# A nanobody against UPF0215 protein APE_0476.1

The nanobody covered a mostly helical surface of UPF0215 protein APE_0476.1 from Aeropyrum pernix, where leucines and valines lie alongside two arginines, an aspartate and a few loop residues. Every structure and every effect reported here rests on computational prediction, not measurement.

Target sequence: MGCDDGRVEKLGPQAGFTAVACISWDNRLRLPLAGSLGLVRVDGVDATSVLAGLVLRLGAAGRPVLLDSLTIGGFNIVSPPGVERLTGSPVLAVYNYRPSLERLESGLRSSRLPLAGVRARVLSLVEEAAEASTPHGPVYLVAWGLEASEARRLVLETQVYGRKPEPVRIAHYTASEASEALRRV

Starting binder sequence: QWQLVESGGGLVQAGGSLRLSCTASGFTLGDVEAGWYRQTAGNEREWVAFIEPFGVTKYADSVKGRFTISRDNAKNTVYLQMNSLKPEDTAVYYCATSIFFDDFEEGEADYWGQGTPVTVSS

In silico complex, binder last:
């Protein structure tokens, strides 16, 4: 399955929420089957628990969770071991470009996350991103709870239009539309 | 500004009870792993109990059946009810949180309170 947040708008520190969506995917049909929707605080600490709840709501416990970043809702951290503990699901972040450690560290500091150890751990996970070739170009993988060959296979099974896994692309679009709708109310 | 404030420690006779409290500010305890460590003089901190966002609780073997962890989300507070206390439960008790969810049992929480001393006399 793929999960992603919507567009983030910052109006002062820790202002607002953004939507997050998870989309289940049928590898045989190469189609989305269902979705779940929730809210995370921009630059909060609730991303792991909210995302885990969305996975469970879809009945997708134990199935791999695909992301395009370990941060959602600004610099709200998705912990791969946390998702695995809460759901039994392995986690795979699929980056289209090698992540900049300097930009990530700068963003985590500006988000007022006070936990130097947590920042260091997020940076260590992202630093270990492994390049994988795909028909749509290279991607950079951060895997938790699955082997490198399983991670590559999963990316290949879920790519349709480009390097981003299709369930993650659909999740981003779904969450973005939900966030815009909530702002208009 | 993140804070964890412990209270409820003190001196108690063996067989007695204490209830420790830890109130968080700056973040929501229900979003993270939260719980307790303890440390005796000259030793490393050891985990005691923790509670997960969905309510699952875990206990070190040395305290199972005697200690109960709970969380009141409305008060943003986690509690440790300590019953049937023994002299070997004497320690400084630390409230702690983990946002990575895999390091509490390994002794590496992400954020720590200042600690509250508990003394159990024989």
């Amino acid at each position: 399955m793929g999960c992603d947040d919507g567009r983030v708008e910052k109006l002062g520190p820790q202002a607002g929420f953004t939507a997050v969506a998870c989309i289940s995917w049928d590898n045989r049909l190469r189609l989305p089957l269902a979705g779940s929707l929730g809210l995370v605080r921009v630059d909060g600490v609730d991303a792991t628990s909210v995302l885990a709840g969305l996975v469970l709501r879809l009945g997708a416990a134990g199935r791999p969770v695909l992301l395009d970043s370990l941060t959602i809702g600004g610099f709200n951290i998705v912990s791969p071991p946390g998702v695995e503990r809460l759901t039994g699901s392995p986690v795979l972040a699929v980056y289209n470009y090698r992540p900049s450690l300097e930009r990530l560290e700068s963003g985590l500091r500006s988000s007022r996350l006070p936990l130097a150890g947590v920042r260091a751990r997020v940076l260590s996970l992202v630093e270990e991103a492994a390049e994988a070739s795909t028909p749509h170009g290279p991607v950079y993988l951060v895997a938790w709870g699955l082997e490198a060959s399983e991670a590559r296979r999963l990316v290949l099974e879920t790519q349709v239009y480009g390097r981003k896994p299709e369930p993650v692309r659909i999740a981003h679009y779904t969450a973005s539309e939900a966030s815009e709708a909530l702002r208009r109310v | 500004q993140w804070q964890l404030v412990e209270s409820g420690g003190g001196l108690v006779q063996a067989g007695g009870s204490l209830r420790l409290s830890c109130t968080a500010s700056g973040f929501t305890l229900g979003d993270v792993e939260a719980g307790w460590y303890r440390q005796t003089a000259g030793n490393e901190r050891e985990w005691v109990a923790f509670i997960e966002p969905f309510g699952v609780t875990k206990y070190a073997d040395s305290v199972k059946g005697r200690f109960t962890i709970s969380r009141d989300n409305a008060k943003n507070t986690v509690y440790l009810q300590m019953n049937s206390l023994k002299p070997e439960d004497t320690a400084v008790y630390y409230c702690a949180t983990s946002i990575f969810f895999d390091d509490f049992e390994e002794g590496e929480a992400d954020y720590w309170g200042q600690g509250t001393p508990v003394t159990v006399s024989s």

Numbering is sequential along each chain and follows no antibody scheme. At the start, the binder's CDR1 lay by target Asp46, its CDR2 met target Ser49, Ala52, Leu56, Arg85 and Leu86, and its CDR3 spanned the surface from target Thr48 and Gly82 to Val118 and Arg121.

## V32Y + F101G

The predicted effect of V32Y + F101G on affinity was severely detrimental. Binder Val32 had only grazed target Val45, whereas binder Phe101 had rested against target Thr48, Gly82 and Leu86 and made a backbone hydrogen bond to target Arg85.

The variant could not be placed reliably on the target, so its contacts were unknown. Losing the phenyl ring may have left a gap, or the tyrosine may have crowded CDR1, but this variant could not separate the two. The starting design remained the running best.

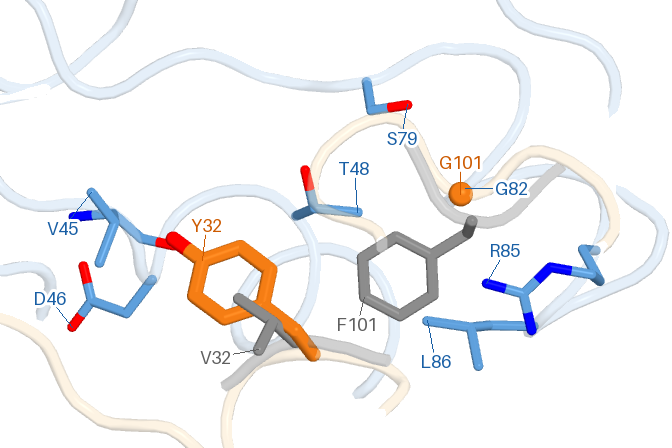
V32Y + F101G with target residues including Val45, Thr48, Gly82 and Leu86, with old side chains in gray, new ones in orange and the target's residues in blue. Here and below, any dashes link polar atoms that lie close in one sampled model; only those that persist from model to model count as bonds in the text.

## Y111M

Predicted binding after Y111M was on par with that of the running best. Binder Tyr111, at the end of CDR3, had leaned on target Leu115, which methionine only brushed. Elsewhere, binder Asp31 gained a hydrogen bond to target Ser49 and binder Phe54 reached target Gly53, while binder Asp103 lost its salt bridge to target Arg121. Either the ring contributed little or these shifts offset its loss. The swap was not kept.

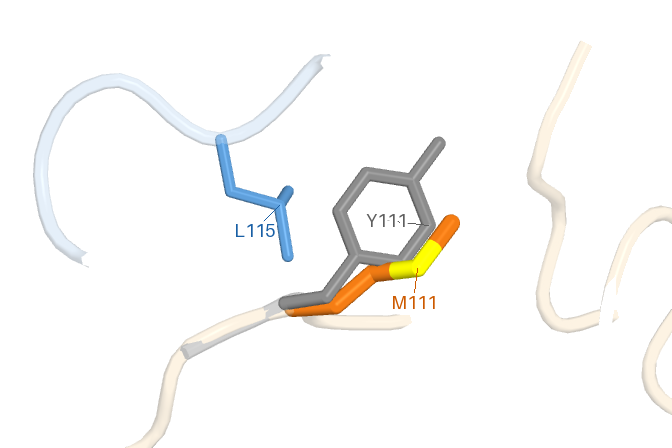
Y111M beside target Leu115.

## F100M

F100M slightly improved predicted binding. In CDR3, binder Phe100 had sat among target Ile77, Ser79, Pro81, Val118, Arg121, Val122 and Leu125. Methionine kept most of these neighbours and the backbone hydrogen bond to target Ser79, but gave up target Pro81, Leu125 and a backbone hydrogen bond with target Gly82.

Lost contacts do not explain a gain, though a flexible, unbranched side chain may have settled into this largely hydrophobic pocket more easily than a rigid ring. The variant became the running best.

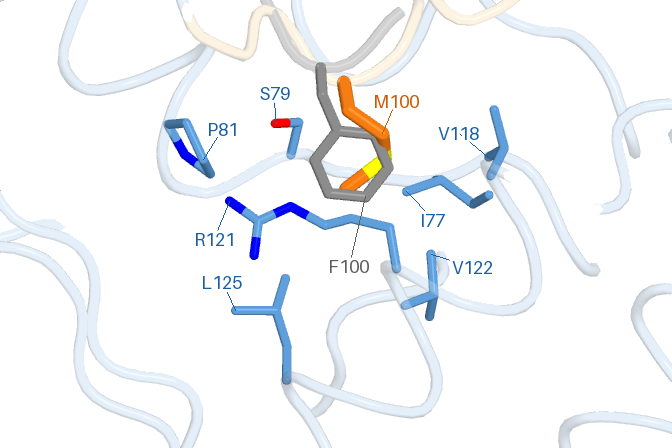
F100M among target Ile77, Ser79, Pro81, Val118, Arg121, Val122 and Leu125.

## L29F + E108V

In the modelled complex, L29F + E108V was an affinity-neutral change. Neither binder position, 29 in CDR1 or 108 in CDR3, held a lasting contact with the target before or after, so the added hydrophobicity presumably had nothing to engage. Small gains and losses elsewhere in the interface brought no net benefit, and neither swap was carried forward.

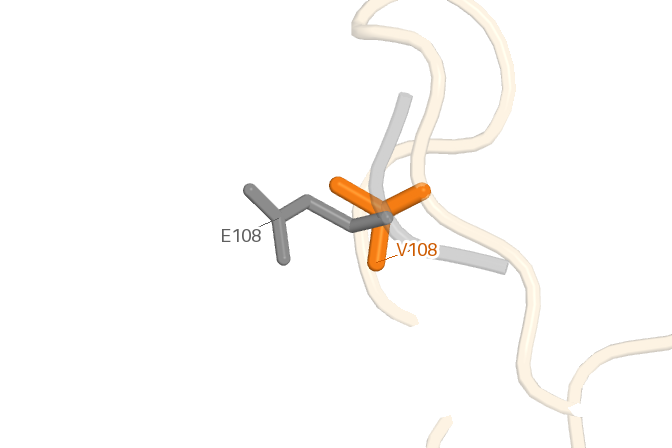
E108V, with no target residue near enough to be drawn.

## E52L

The E52L variant was predicted to bind the target better than the running best. Binder Glu52, in CDR2, had lain against target Arg85 and Leu86 and formed a salt bridge with the arginine. Leucine retained only the contact with target Leu86.

A carboxylate pays a price for shedding water beside a hydrophobic residue, and binder Glu33 already offered target Arg85 a counter-charge. A nonpolar partner for target Leu86 was therefore plausibly worth more than the salt bridge. E52L joined F100M in the running best.

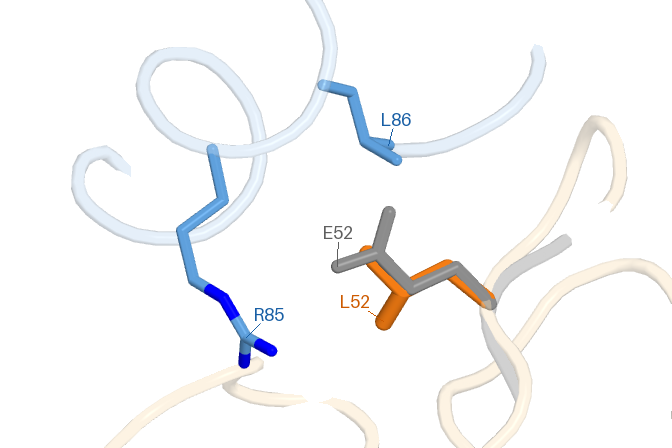
E52L beside target Arg85 and Leu86.

## D31H

D31H was flagged as a possible no-op for predicted affinity. Binder Asp31, in CDR1, had touched target Asp46 and Ser49, placing two negative charges close together. Histidine kept both contacts, removed the like-charge pairing and formed a hydrogen bond to target Ser49. The tidier chemistry earned nothing, perhaps because water already screened the repulsion. The binder kept Asp31.

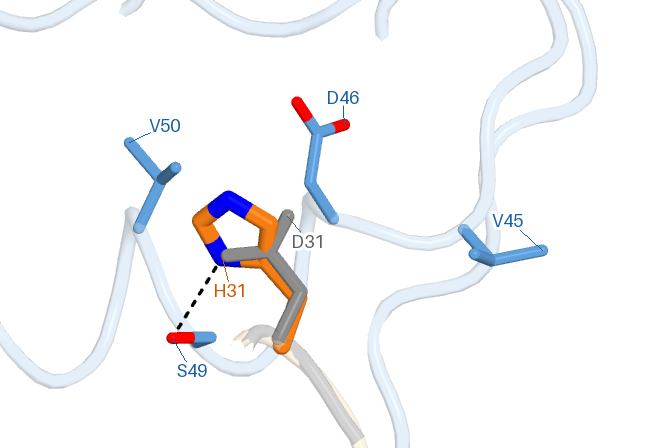
D31H with target Val45, Asp46, Ser49 and Val50.

## F101G

The computed effect of F101G alone on affinity was strongly detrimental. Binder Phe101 had covered target Thr48, Gly82 and Leu86 and made a backbone hydrogen bond to target Arg85. Glycine merely skimmed target Ser79, Pro81, Gly82 and Arg85, and neighbouring binder Asp102 also lost its backbone hydrogen bond to that arginine.

The ring probably both filled space against the target's helices and steadied CDR3, and a few new contacts elsewhere did not compensate. This swap could thus have accounted for much of the loss with V32Y + F101G, although V32Y was never tested alone. The running best retained Phe101.

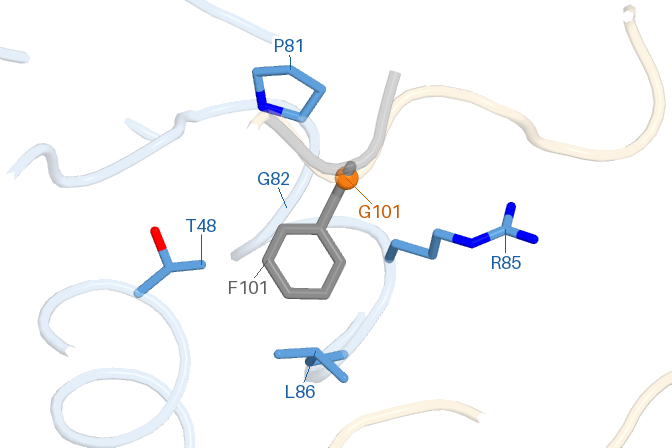
F101G with target Thr48, Pro81, Gly82, Arg85 and Leu86.

## G30P

Modelled binding after G30P was worse than that of the running best. Glycine and proline at this CDR1 position both made only glancing contact with target Ser49, so the local contacts did not explain the result. Further away, binder Met100 lost its packing against target Ser79 and binder Tyr111 left target Leu115, while other contacts formed with the target's arginines. Proline's restricted backbone may have reshaped the loop and shifted the binder. The swap was dropped.

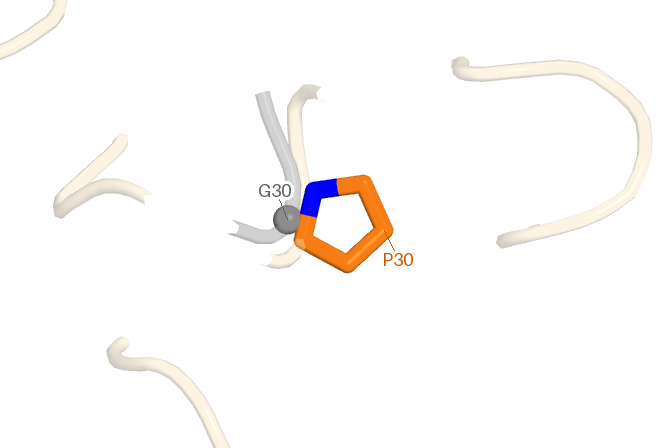
G30P, with no target residue close enough to appear.

## F54D

F54D greatly weakened predicted binding. Binder Phe54, in CDR2, had covered a hydrophobic patch formed by target Ala52, Leu56 and Leu86. Aspartate reached only the last of these. Binder Leu52 also lost target Leu86, and binder Phe101 lost its backbone hydrogen bond to target Arg85.

A short, charged side chain is a poor match for an aliphatic surface, and the disturbance appeared to spread to neighbouring contacts. The binder kept Phe54.

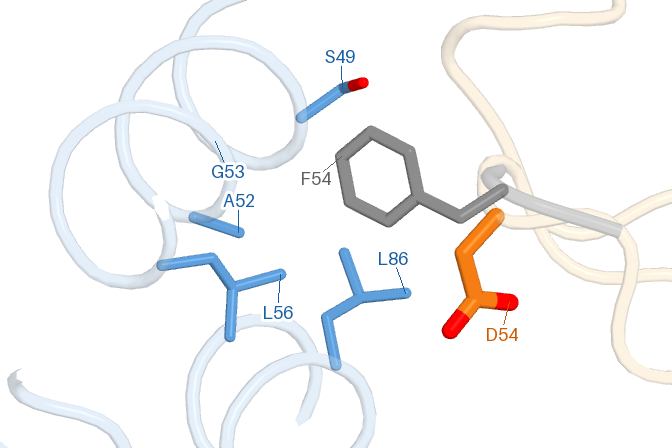
F54D against target Ser49, Ala52, Gly53, Leu56 and Leu86.

## M100F

For the binder in the computed complex, M100F was an affinity-reducing change. It restored the original CDR3 residue, now in the presence of binder Leu52. Compared with methionine, the ring added target Ile77, Pro81 and Leu125 but lost target Val118. Binder Trp2 also left target Leu115, and binder Asp102 lost its backbone hydrogen bond to target Arg85.

Both directions of the swap thus favored methionine, suggesting that fit in this pocket mattered more than reach. Met100 stayed in the running best.

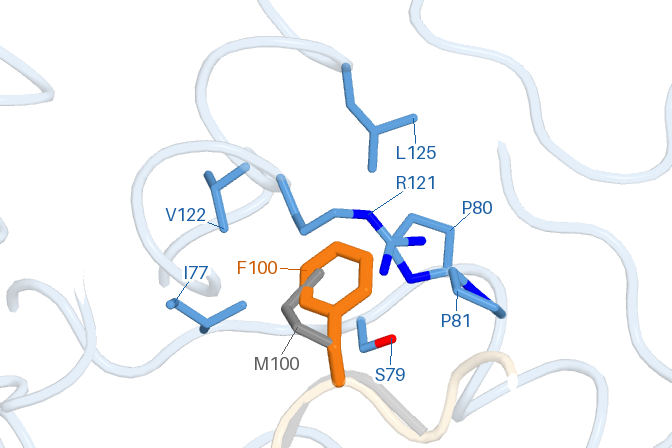
M100F among target residues including Ile77, Ser79, Pro81, Arg121, Val122 and Leu125.

## Y111F

The Y111F variant was expected to be as good a binder as the running best. Phenylalanine rested on target Leu115 just as binder Tyr111 had, so the hydroxyl appeared dispensable. Together with Y111M, this suggested a position tolerant of different large, mostly nonpolar side chains. The swap was not adopted.

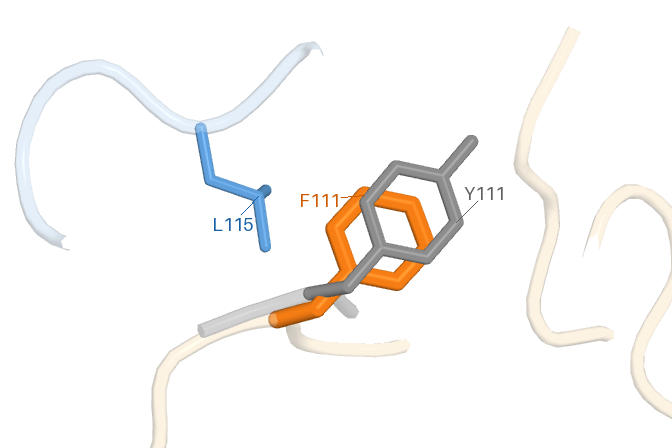
Y111F beside target Leu115.

## E33A + F104L

E33A + F104L was flagged as a predicted gain in affinity. In CDR1, binder Glu33 had formed a salt bridge with target Arg85, whereas alanine made no persistent contact. In CDR3, binder Phe104 had lacked a stable target partner, whereas leucine lay against that same arginine.

Around them, binder Glu105 gained a salt bridge to target Arg85 and binder Leu52 came into contact with it. Binder Asp102 lost its backbone hydrogen bond there but reached target Pro81. Arginine has an aliphatic stem as well as a charged tip, and two leucines with one glutamate may have suited both parts. Neither swap could be credited separately, and both entered the running best.

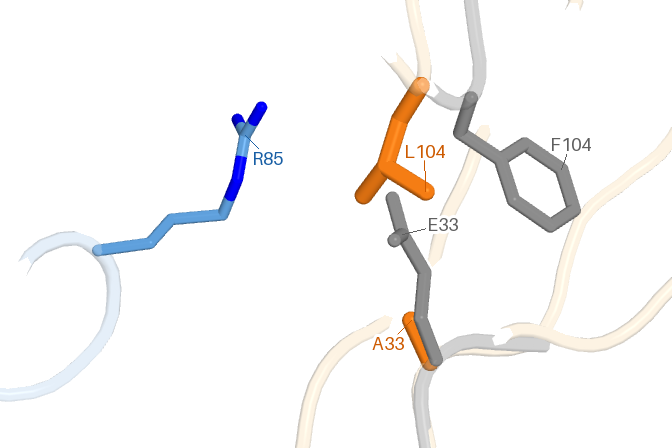
E33A + F104L around target Arg85.

## D103Q + E105W

The expected effect of D103Q + E105W on affinity was severely detrimental. In CDR3, binder Asp103 had only grazed target Arg85, while binder Glu105 had supplied its salt bridge. No dependable bound arrangement emerged for the variant.

With binder Glu33 and Glu52 already gone, the pair may have removed the arginine's last acidic partners, or the bulky tryptophan may not have fitted. The two swaps were not tested apart, and both were discarded.

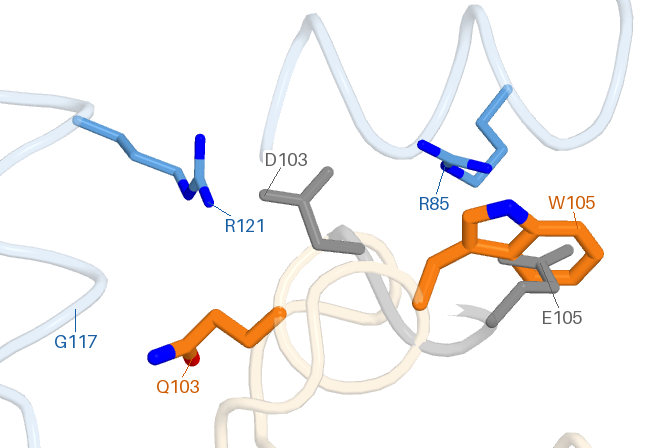
D103Q + E105W, with the old binder laid onto the new pose, near target Arg85, Gly117 and Arg121.

## P53V

Computed binding after P53V was worse than that of the running best. Valine touched target Ser49 and Leu86 as binder Pro53 had, and binder Phe54 even gained contact with target Leu86. The contacts therefore did not account for the loss. Proline may have held the CDR2 turn in a shape suited to the target, and it was retained.

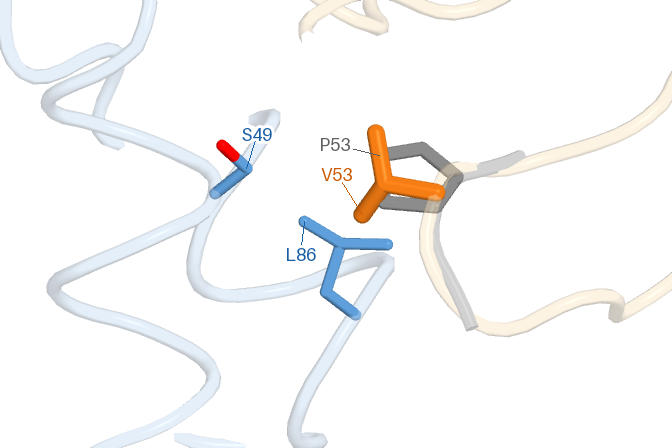
P53V beside target Ser49 and Leu86.

## L52Y + I99L

L52Y + I99L weakened modelled binding. Tyrosine at binder position 52 kept target Arg85 and Leu86 and added a hydrogen bond to the arginine. Leucine at binder position 99, in CDR3, kept target Val45 and Val118 and added target Leu115.

However, binder Met100 lost target Val122, binder Leu104 lost target Arg85, and binder Lys58 came close to that arginine's like charge. The new side chains may have gained their contacts at their neighbours' expense, though which swap was responsible remained unclear. Neither was kept.

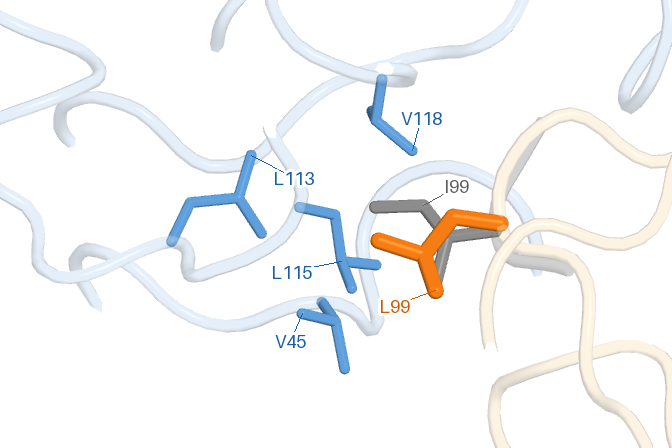
I99L with target Val45, Leu113, Leu115 and Val118.

## D31S

In the predicted complex, D31S was an affinity-neutral change. Serine stayed against target Asp46 without the negative charge of binder Asp31 and added a backbone hydrogen bond to target Ser49. As with histidine, relieving the apparent repulsion brought no benefit, which suggested that it had cost little. The running best was unchanged.

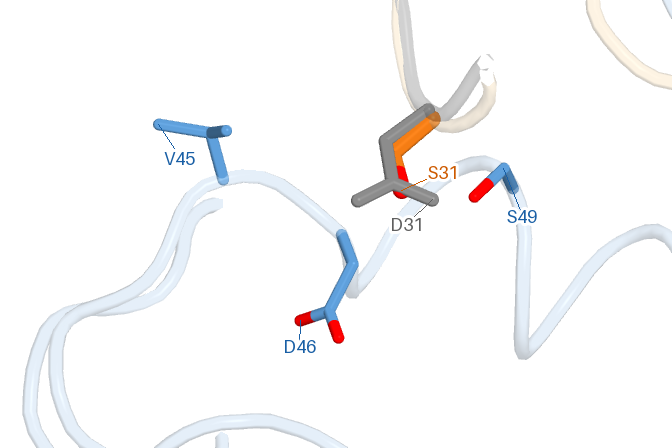
D31S with target Val45, Asp46 and Ser49.

## D31V + L104Y

The D31V + L104Y variant was predicted to bind about as well as the running best. Valine at binder position 31 removed the charge beside target Asp46 and also touched target Val45 and Ser49. Tyrosine at binder position 104 kept leucine's contact with target Arg85 and added a hydrogen bond to it. Meanwhile, binder Leu52 lost target Arg85 and binder Ile99 lost target Val118. Both swaps may have been neutral, or their effects may have cancelled. Neither was carried forward.

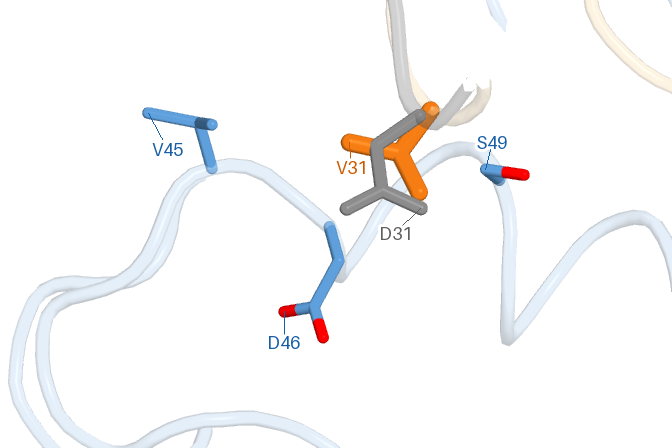
D31V with target Val45, Asp46 and Ser49.

## E33A + E52L + F100M + F104L

The best design overall carried E33A + E52L + F100M + F104L. It was predicted to bind far better than the starting design, and its interface was modelled with confidence.

Final binder sequence: QWQLVESGGGLVQAGGSLRLSCTASGFTLGDVAAGWYRQTAGNEREWVAFILPFGVTKYADSVKGRFTISRDNAKNTVYLQMNSLKPEDTAVYYCATSIMFDDLEEGEADYWGQGTPVTVSS

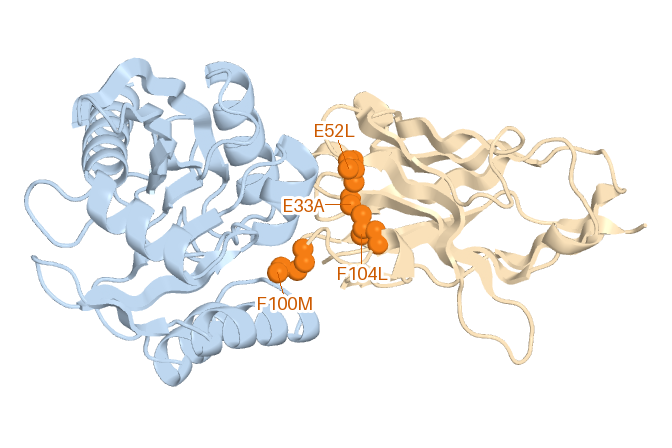
The whole final complex, with the target in pale blue, the binder in pale orange and the side chains changed by E33A + E52L + F100M + F104L as orange spheres.

## What this target wants from a binder

The predictions favored a hydrophobic core built on binder Phe101, against target Thr48, Gly82 and Leu86, and binder Phe54, over target Ala52, Gly53 and Leu56. At binder position 100, near target Ser79, Val118 and Val122, they preferred flexible methionine to phenylalanine. Around target Arg85 and Leu86, they favored leucine over glutamate at binder position 52, and binder Ala33 and Leu104 as a pair, with binder Glu105 providing the salt bridge. Binder Asp102 paired with target Arg121, although it was never varied.

Binder positions 31 and 111 tolerated several side chains without predicted gain, and extra contacts or hydrogen bonds were not in themselves a sign of improvement. The predictions argued against adding proline at binder position 30, replacing it with valine at 53, or combining L52Y + I99L. They argued most strongly against stripping the ring from binder Phe101, putting an acid in place of binder Phe54, and exchanging the binder's acids at 103 and 105 together for glutamine and tryptophan.